User: One phenylalanine on this toxin sits in a loop with antibody side chains on several sides. The target is a type II toxin-antitoxin system toxin of the RelE/ParE family, from Sphingomonas, and the sequence may be a single domain of it. The binder is an antibody Fv.
Target sequence: MRLVFSRPAANDLREIDHWIAHDNPSRAATFVRELRSACRDLLAFPKAYPVDPRYLPIEIHRRSHGRYVIFYRIGQDRLTIIGIVHSARDSGTILAPRLA
Starting heavy and light chains: VH: EVQLQESGPSLVKPSQTLSLTCSVTGDSVSDNGWSWIRKFPGNKLEYMGYILFSGKTNYHPSLKSRISITRDTSKNQYYLQLNSVTTEDTATYYCASLPLDVWGAGTTVTVSS VL: DIVLTQSPATLSVTPGDSVSLSCRASQSVDFLLHWYQQKSHESPRLLIKYATTLESGIPSRFSGSGSGTDFTLSINSVETEDFGMYFCQQTDALPSTFGGGTKLEIK

Folding the sequences together gives this model.
Amino acid sequence: MRLVFSRPAANDLREIDHWIAHDNPSRAATFVRELRSACRDLLAFPKAYPVDPRYLPIEIHRRSHGRYVIFYRIGQDRLTIIGIVHSARDSGTILAPRLA
Amino acid sequence: EVQLQESGPSLVKPSQTLSLTCSVTGDSVSDNGWSWIRKFPGNKLEYMGYILFSGKTNYHPSLKSRISITRDTSKNQYYLQLNSVTTEDTATYYCASLPLDVWGAGTTVTVSS
Amino acid sequence: DIVLTQSPATLSVTPGDSVSLSCRASQSVDFLLHWYQQKSHESPRLLIKYATTLESGIPSRFSGSGSGTDFTLSINSVETEDFGMYFCQQTDALPSTFGGGTKLEIK
């Protein structure tokens, strides 16, 4: 099983980087690296973090890192990051079109 | 290439604390997760616990009252501390990456009077 | 805790034989099952991850199959270097657990 960022999730990372870099470029770099490492850690115990019931029957797991929530889907060939969303935002509205 | 090497005492007395070090080369200890596994006499393996890159830990429930896994990024090492050992803690102790694709050579620890 | 039962406990074979090692879980672990080889005086070596994925550098004579509760490690044409212990591990639920092992020995 490989770690894969969906195109929208890759865009999420770029937006997080740009948002933080406006005020603190060095922190933007370190935080994006932390998010990538948090995603990579999921491969060891993919089910250690809860399923978000809002997306059932699609099993979307969620893991917090700082003020962001990592949403991911587990498959045999790949673990796919669906989104990385600030906890203050409405992830339901943001993720729904990505799951169609 | 990532390499792992355990170090520490080979003999510990009952009721003492077992302390082991895993030295990591070829990667930063802060950029990955790391595990401790032990193999008892009779070839039984036990996943003792792990530390994530974030510093968060998870421990086997039967050990959680006496186990600690920590790291030191300046030394590029991570550690196992097991308190109040008994003869039942006699085992070969392995450090390993998370997931378990790289293992140390193992170190045998005997708990005996 | 999820119990992994490996069978047989010991398997005696001649080099060139093809063999299958069983790992049975007490509840479904989906495909989150991994296989390790441990030779005498060595550390464990990952062979198969996620039930069927061959780890890089492992000979293609090794293969894994199964899902849910029943898993098989197959070795097509055993070589002398393959003798040793084989363990399965599940990563579906915490704590992660290992099977009791199968010893593959020369007949």
Which phenylalanine is it, and what surrounds it?

Expert: It is the target's Phe45. Everything here, structures and binding effects alike, is computed, not measured. Residues are counted straight along each chain. In the starting model, heavy Tyr47 and Tyr50 and light Thr91, Leu94 and Ser96 all lie against Phe45. Next to it, the target's Lys47 forms salt bridges with light Asp30 and Asp92. Light Phe31, Tyr50 and Thr52 cover a separate patch around the target's Met1, Ile74, Gly75 and Gln76, while heavy Leu52, Phe53 and Leu98 meet the helices around Ser37, Asp41 and Ala44.

User: Light Leu32, in the first light-chain loop, rests on the target's Pro46 and Lys47. How does the light Leu32Arg mutant stack up against the running best, which is still the starting design?

Expert: Far behind it, by prediction. The model cannot place Arg32 reliably on the target, so there are no new contacts to read. A likely reason is that a long, charged side chain replaces a compact, greasy one, with its positive charge close to that of Lys47. The starting design remains the running best.

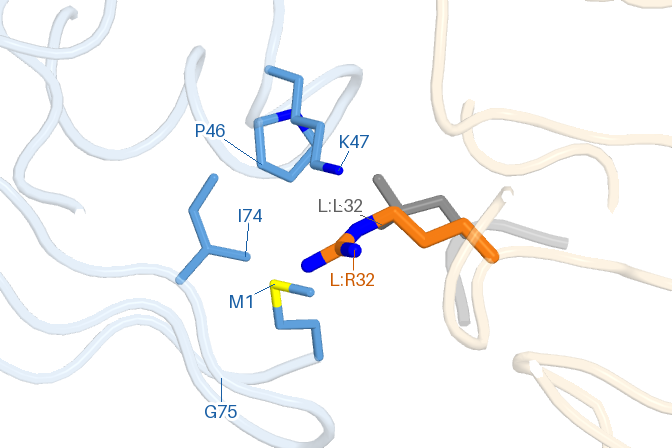
Light Leu32Arg, with the old side chain in gray, the new one in orange and the target's Met1, Pro46, Lys47, Ile74 and Gly75 in blue. In every panel, a dashed line is a polar contact in that particular model; the text counts only contacts that most of the models share.

User: Heavy Tyr50, in the second heavy-chain loop, lies against Phe45. Compared with the running best, does heavy Tyr50Met improve binding?

Expert: No, predicted binding is on a par. Met50 still covers Phe45, and light Phe31 gains a contact with the target's Met1. In exchange, heavy Tyr47 loses Phe45 and heavy Leu98 loses Ala44. Methionine is also large and greasy, which probably explains why it can stand in for tyrosine here. The substitution is not carried forward.

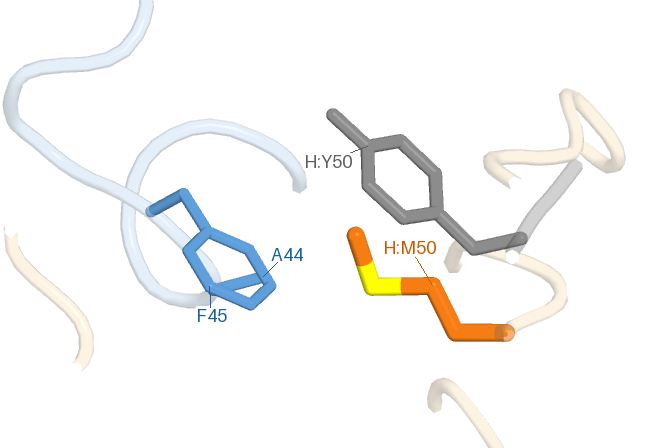
Heavy Tyr50Met beside the target's Ala44 and Phe45.

User: Light Thr91, in the third light-chain loop, also touches Phe45. What happens to binding in the light Thr91His mutant?

Expert: It likely goes down, and by a large margin. The predicted complex loses its definition, so His91 cannot be given a dependable set of contacts. Histidine is much bulkier than threonine, and the space beside Phe45 may not accommodate it. Thr91 stays.

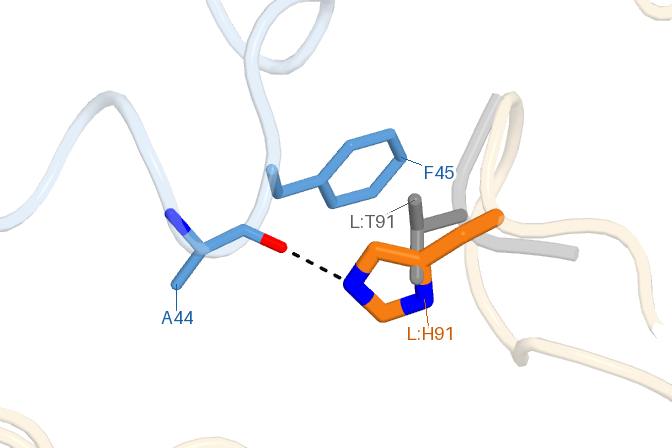
Light Thr91His beside the target's Ala44 and Phe45.

User: Light Ser96 is a small residue in the same loop, again against Phe45. In what direction, if any, would light Ser96Leu move binding?

Expert: Downward, and steeply, according to the prediction. Leucine is greasy enough to suit a phenylalanine, yet the model finds no trustworthy placement for this mutant. Size is the plausible problem: leucine needs more room than serine. The running best keeps Ser96.

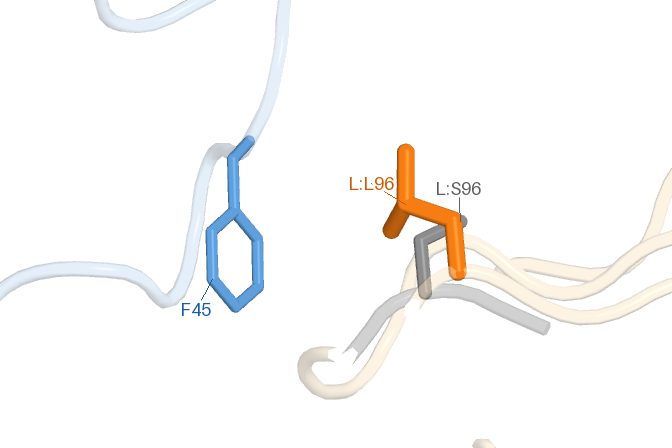
Light Ser96Leu beside the target's Phe45.

User: Light Asp30, in the first light-chain loop, forms a salt bridge with the target's Lys47. How does light Asp30Glu compare with the running best?

Expert: Roughly level, by prediction. Glu30 keeps the salt bridge to Lys47. The two side chains carry the same negative charge and differ only in length, so it seems that either length serves at this position. The running best is unchanged.

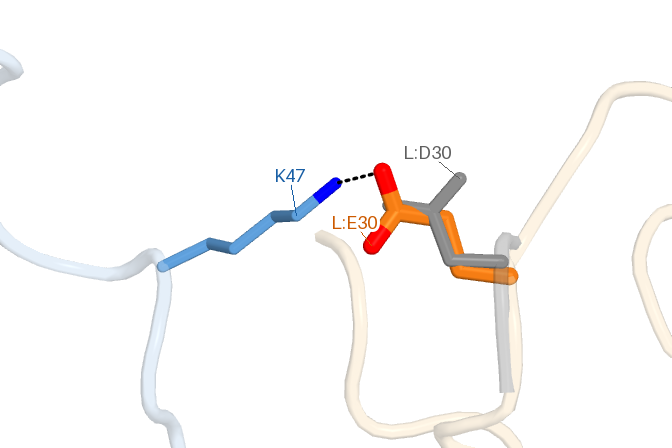
Light Asp30Glu beside the target's Lys47.

User: Light Phe31, next door, covers the target's Ile74, Gly75 and Gln76. Against the running best, has binding improved in the light Phe31Trp mutant?

Expert: No, it is expected to be about equal. Trp31 covers the same three residues, although light Thr52 loses its hydrogen bond to Gln76. One large aromatic ring replaces another, which probably preserves most of the coverage. Phe31 is retained.

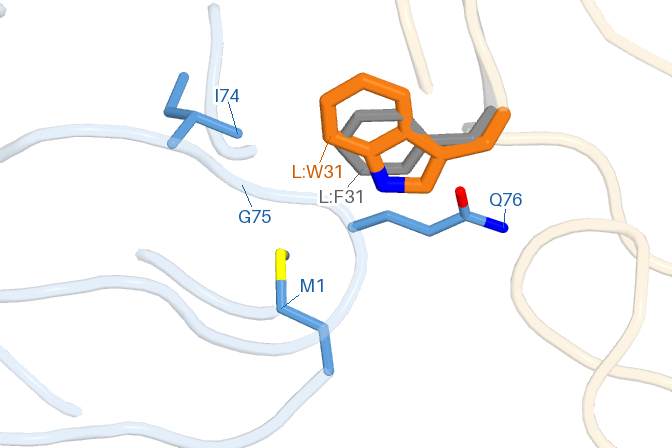
Light Phe31Trp beside the target's Met1, Ile74, Gly75 and Gln76.

User: Back at light Thr91, against Phe45, what happens to binding with light Thr91Lys?

Expert: It likely drops a long way. As with histidine, the model gives no dependable arrangement of the mutant on the target. Lysine is both longer than threonine and charged, and either property could be unwelcome against a greasy ring. Thr91 stays in the running best.

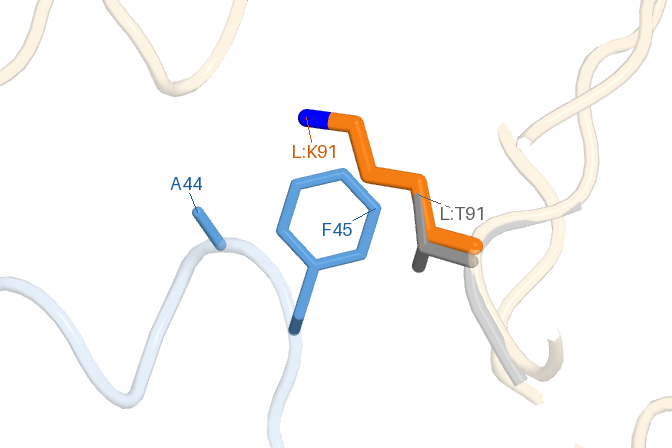
Light Thr91Lys beside the target's Ala44 and Phe45.

User: Light Phe31 could also become smaller. It starts from the same contacts with Ile74, Gly75 and Gln76. Which way would light Phe31Val move binding, if at all?

Expert: Downward, in the model's estimate. Val31 keeps no lasting contact with the target, and light Thr52 again loses its hydrogen bond to Gln76. The tryptophan mutant lost that bond too and held level, so the missing aromatic bulk is the likelier cause. Valine is greasy but probably too small to cover this patch. The running best keeps Phe31.

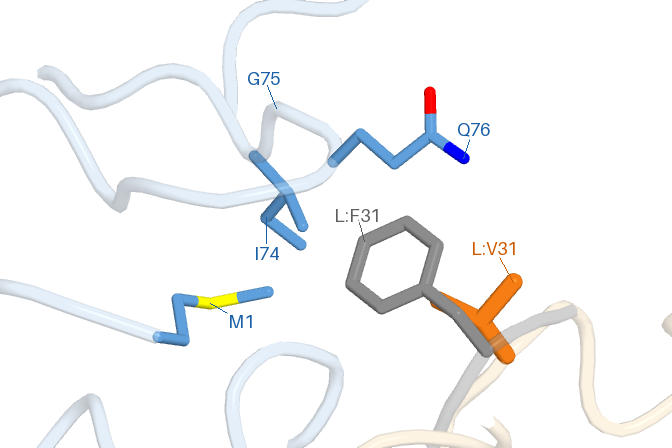
Light Phe31Val beside the target's Met1, Ile74, Gly75 and Gln76.

User: Light Tyr50, in the second light-chain loop, lies on the target's Met1, and its side chain hydrogen-bonds to the backbone of Leu43. How does light Tyr50Lys stack up against the running best?

Expert: Behind it, by prediction. Both old contacts go. In their place, residue 50 makes a hydrogen bond to Gln76 through its own backbone, and the lysine side chain makes another to the backbone of Gln76. Light Phe31 also loses Ile74. The new polar contacts apparently do not make up for the lost aromatic ring on Met1. Tyr50 is kept.

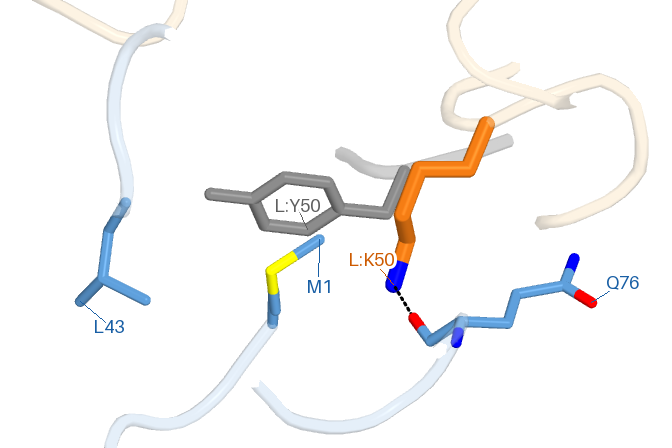
Light Tyr50Lys beside the target's Met1, Leu43 and Gln76.

User: Light Asp92, in the third light-chain loop, lies along the target's Lys47 and forms a salt bridge with it. Is binding improved in the light Asp92Glu mutant, relative to the running best?

Expert: Yes, predicted binding improves. The listed contacts do not explain why, since Glu92 rests on Lys47 and forms the salt bridge just as Asp92 did. The extra length may let the same charge sit more comfortably, but that is only a guess. Light Asp92Glu is carried forward, and every later mutant is built on it.

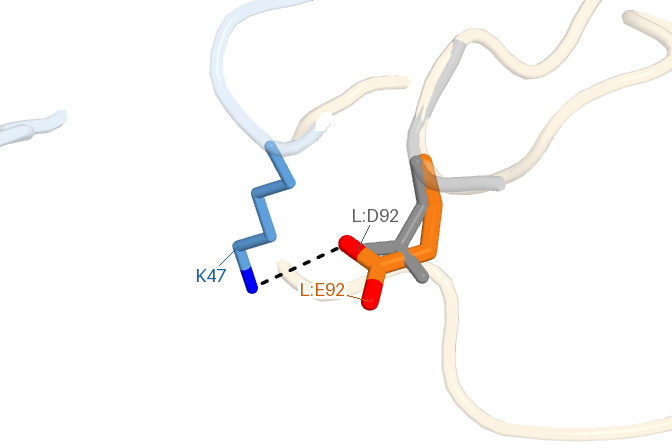
Light Asp92Glu beside the target's Lys47.

User: With Glu92 in place, consider light Leu32 again, resting on Pro46 and Lys47. What happens to binding with light Leu32Tyr?

Expert: It likely goes down, and far. The model does not settle on a believable complex, so no contacts can be assigned to Tyr32. Tyrosine has no charge, so charge cannot be the whole story at this position. Its larger ring may simply not fit where leucine does. Leu32 stays.

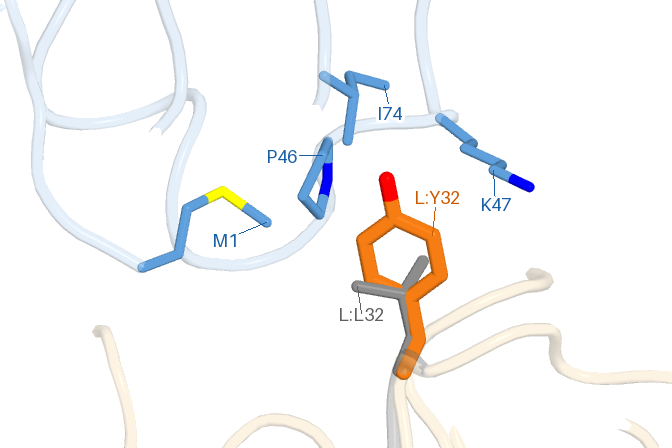
Light Leu32Tyr, laid onto the earlier design's pose, beside the target's Met1, Pro46, Lys47 and Ile74.

User: Isoleucine is much closer to leucine. From the same contacts with Pro46 and Lys47, in what direction would light Leu32Ile move binding?

Expert: Downward again, with a large predicted loss. Here too the model offers no placement to rely on. Isoleucine is as greasy as leucine and the same size, so neither property accounts for the result. The different branching of the side chain may matter, but no contacts are available to confirm it. The running best still has Leu32.

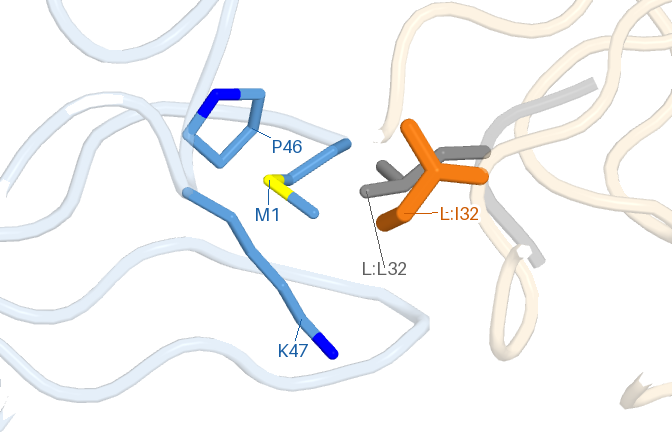
Light Leu32Ile beside the target's Met1, Pro46 and Lys47.

User: Light Ser96 still touches Phe45. How does light Ser96Asp compare with the running best?

Expert: Far behind it, by prediction. The mutant's position on the target is too uncertain to interpret. Aspartate is only modestly larger than serine but brings a negative charge, which is poorly suited to a greasy ring. Ser96 remains.

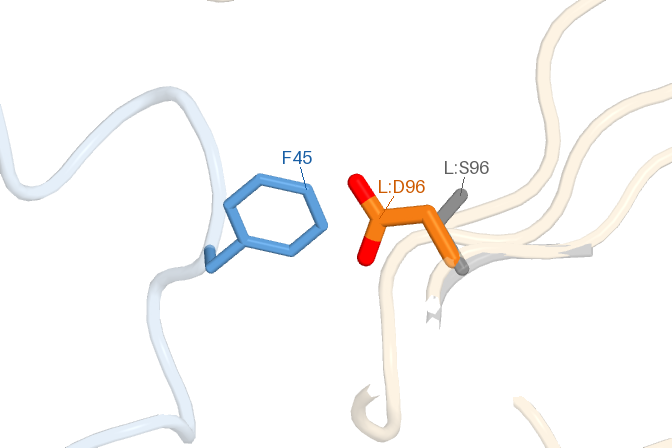
Light Ser96Asp, laid onto the earlier design's pose, beside the target's Phe45.

User: Light Glu92 now holds the salt bridge to Lys47. Does light Glu92Gly improve binding over the running best?

Expert: No, binding is predicted to decline. Gly92 only grazes Lys47, and the salt bridge is gone. Elsewhere, heavy Lys56 comes close to the target's Arg63, which has the same charge, and heavy Phe53 loses Ala38. Glycine has no side chain with which to answer the lysine's charge, which is the simplest explanation. Glu92 stays.

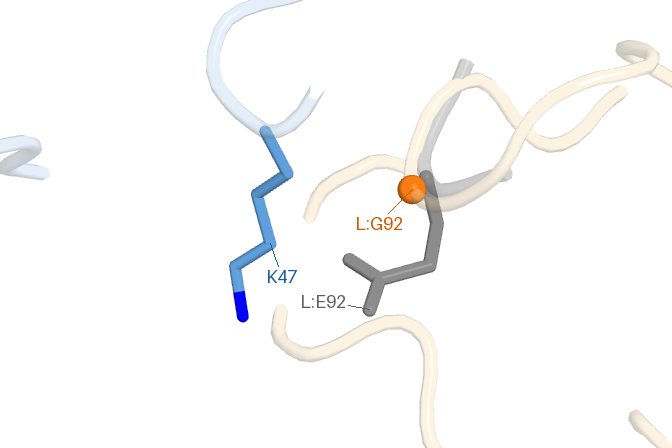
Light Glu92Gly beside the target's Lys47.

User: Light Thr91 against Phe45 once more: what happens to binding with light Thr91Asp, which is close to threonine in size?

Expert: It likely goes down by a large margin. This time the contact survives, with Asp91 still against Phe45. Around it, heavy Phe53 trades Glu34 and Ala38 for Arg40, heavy Ser54 gains a hydrogen bond to Asp41, heavy Lys56 nears the like-charged Arg63, and light Tyr50 loses its bond to the Leu43 backbone. A charge placed against a greasy ring is a reasonable suspect. Thr91 is retained.

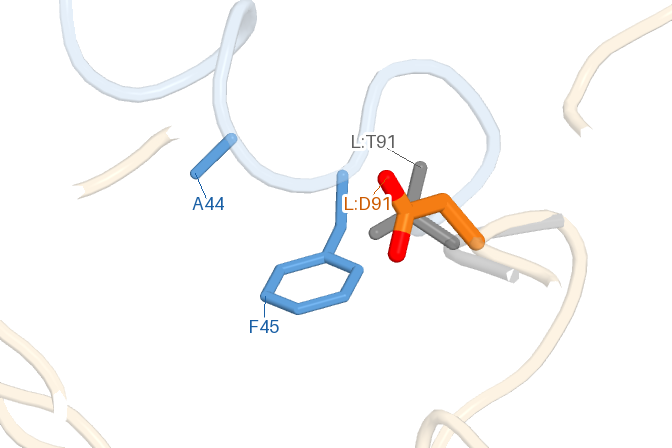
Light Thr91Asp beside the target's Ala44 and Phe45.

User: Heavy Pro99, in the third heavy-chain loop, makes only slight contact with the target's Ala44. In what direction, if any, would heavy Pro99Met move binding?

Expert: Upward, and by a large predicted margin. Met99 lies against both Leu43 and Ala44, and its neighbor heavy Leu98 gains Asp41, while heavy Phe53 loses Asp41. The longer, greasy side chain probably covers helix surface that proline hardly reached. Heavy Pro99Met is carried forward alongside light Asp92Glu.

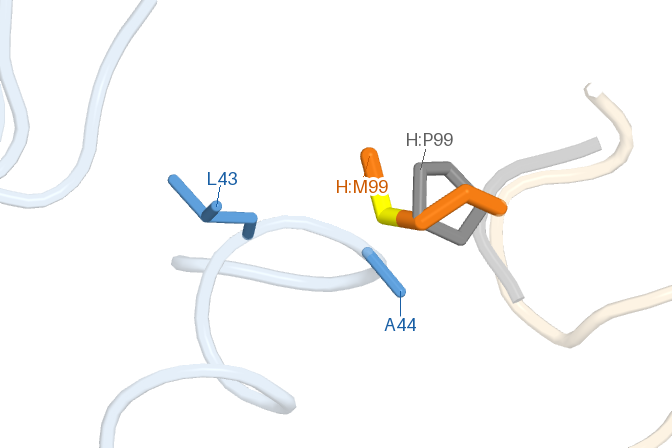
Heavy Pro99Met beside the target's Leu43 and Ala44.

User: Light Thr52, in the second light-chain loop, hydrogen-bonds to the target's Gln76. How does light Thr52Lys stack up against this running best?

Expert: Roughly level, by prediction. Lys52 lies against Gln76 instead of hydrogen-bonding to it. One contact with the same polar residue replaces another, which may be why little changes. Thr52 stays.

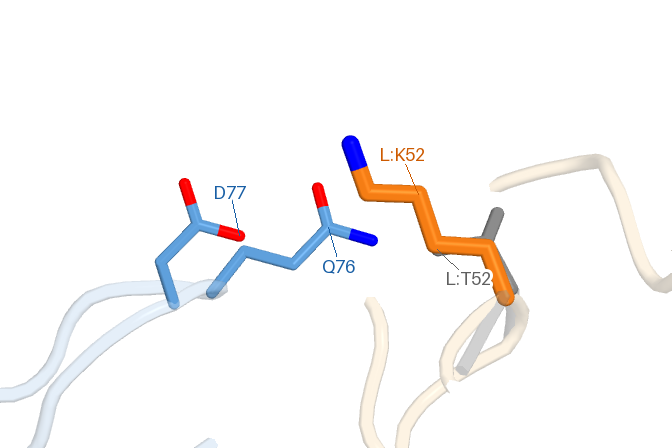
Light Thr52Lys beside the target's Gln76 and Asp77.

User: Which design is the overall best, then?

Expert: The one carrying light Asp92Glu and heavy Pro99Met, predicted to bind far better than the start. Whether it really binds is unknown.
Its heavy and light chains: VH: EVQLQESGPSLVKPSQTLSLTCSVTGDSVSDNGWSWIRKFPGNKLEYMGYILFSGKTNYHPSLKSRISITRDTSKNQYYLQLNSVTTEDTATYYCASLMLDVWGAGTTVTVSS VL: DIVLTQSPATLSVTPGDSVSLSCRASQSVDFLLHWYQQKSHESPRLLIKYATTLESGIPSRFSGSGSGTDFTLSINSVETEDFGMYFCQQTEALPSTFGGGTKLEIK

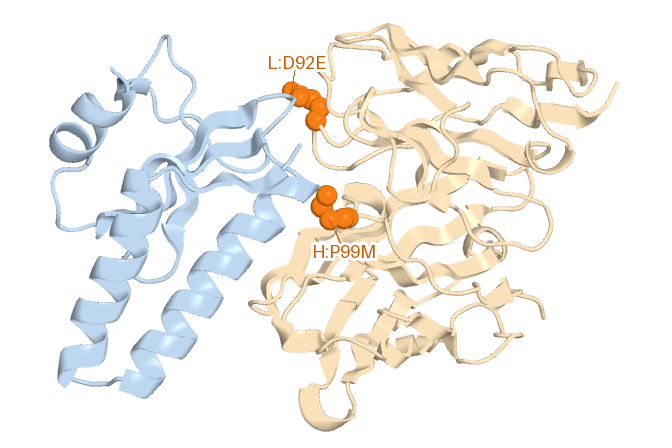
The whole final complex, with the target in pale blue, the binder in pale orange and the side chains that differ from the start as orange spheres.

User: What does this target want from a binder?

Expert: Around Phe45, the predictions favor small, uncharged side chains at light 91 and 96. Every replacement tried there, whether bulkier, charged or both, did much worse. Heavy 50 is more tolerant, as tyrosine and methionine both cover the ring. Light 32, over Pro46 and Lys47, favors leucine itself: arginine, tyrosine and even isoleucine all fell far behind, for reasons the contacts leave open.

Lys47 calls for negative charge. At light 92 glutamate is favored over aspartate, and glycine is to be avoided; at light 30 either acid serves. On the patch near Met1 and Gln76, light 31 favors a large aromatic over valine, and light 50 favors tyrosine over lysine. Light 52 accepts threonine or lysine. Finally, the helix surface at Leu43 and Ala44 rewards a long, greasy side chain at heavy 99, where methionine brought the largest predicted gain, though it was the only replacement tried there.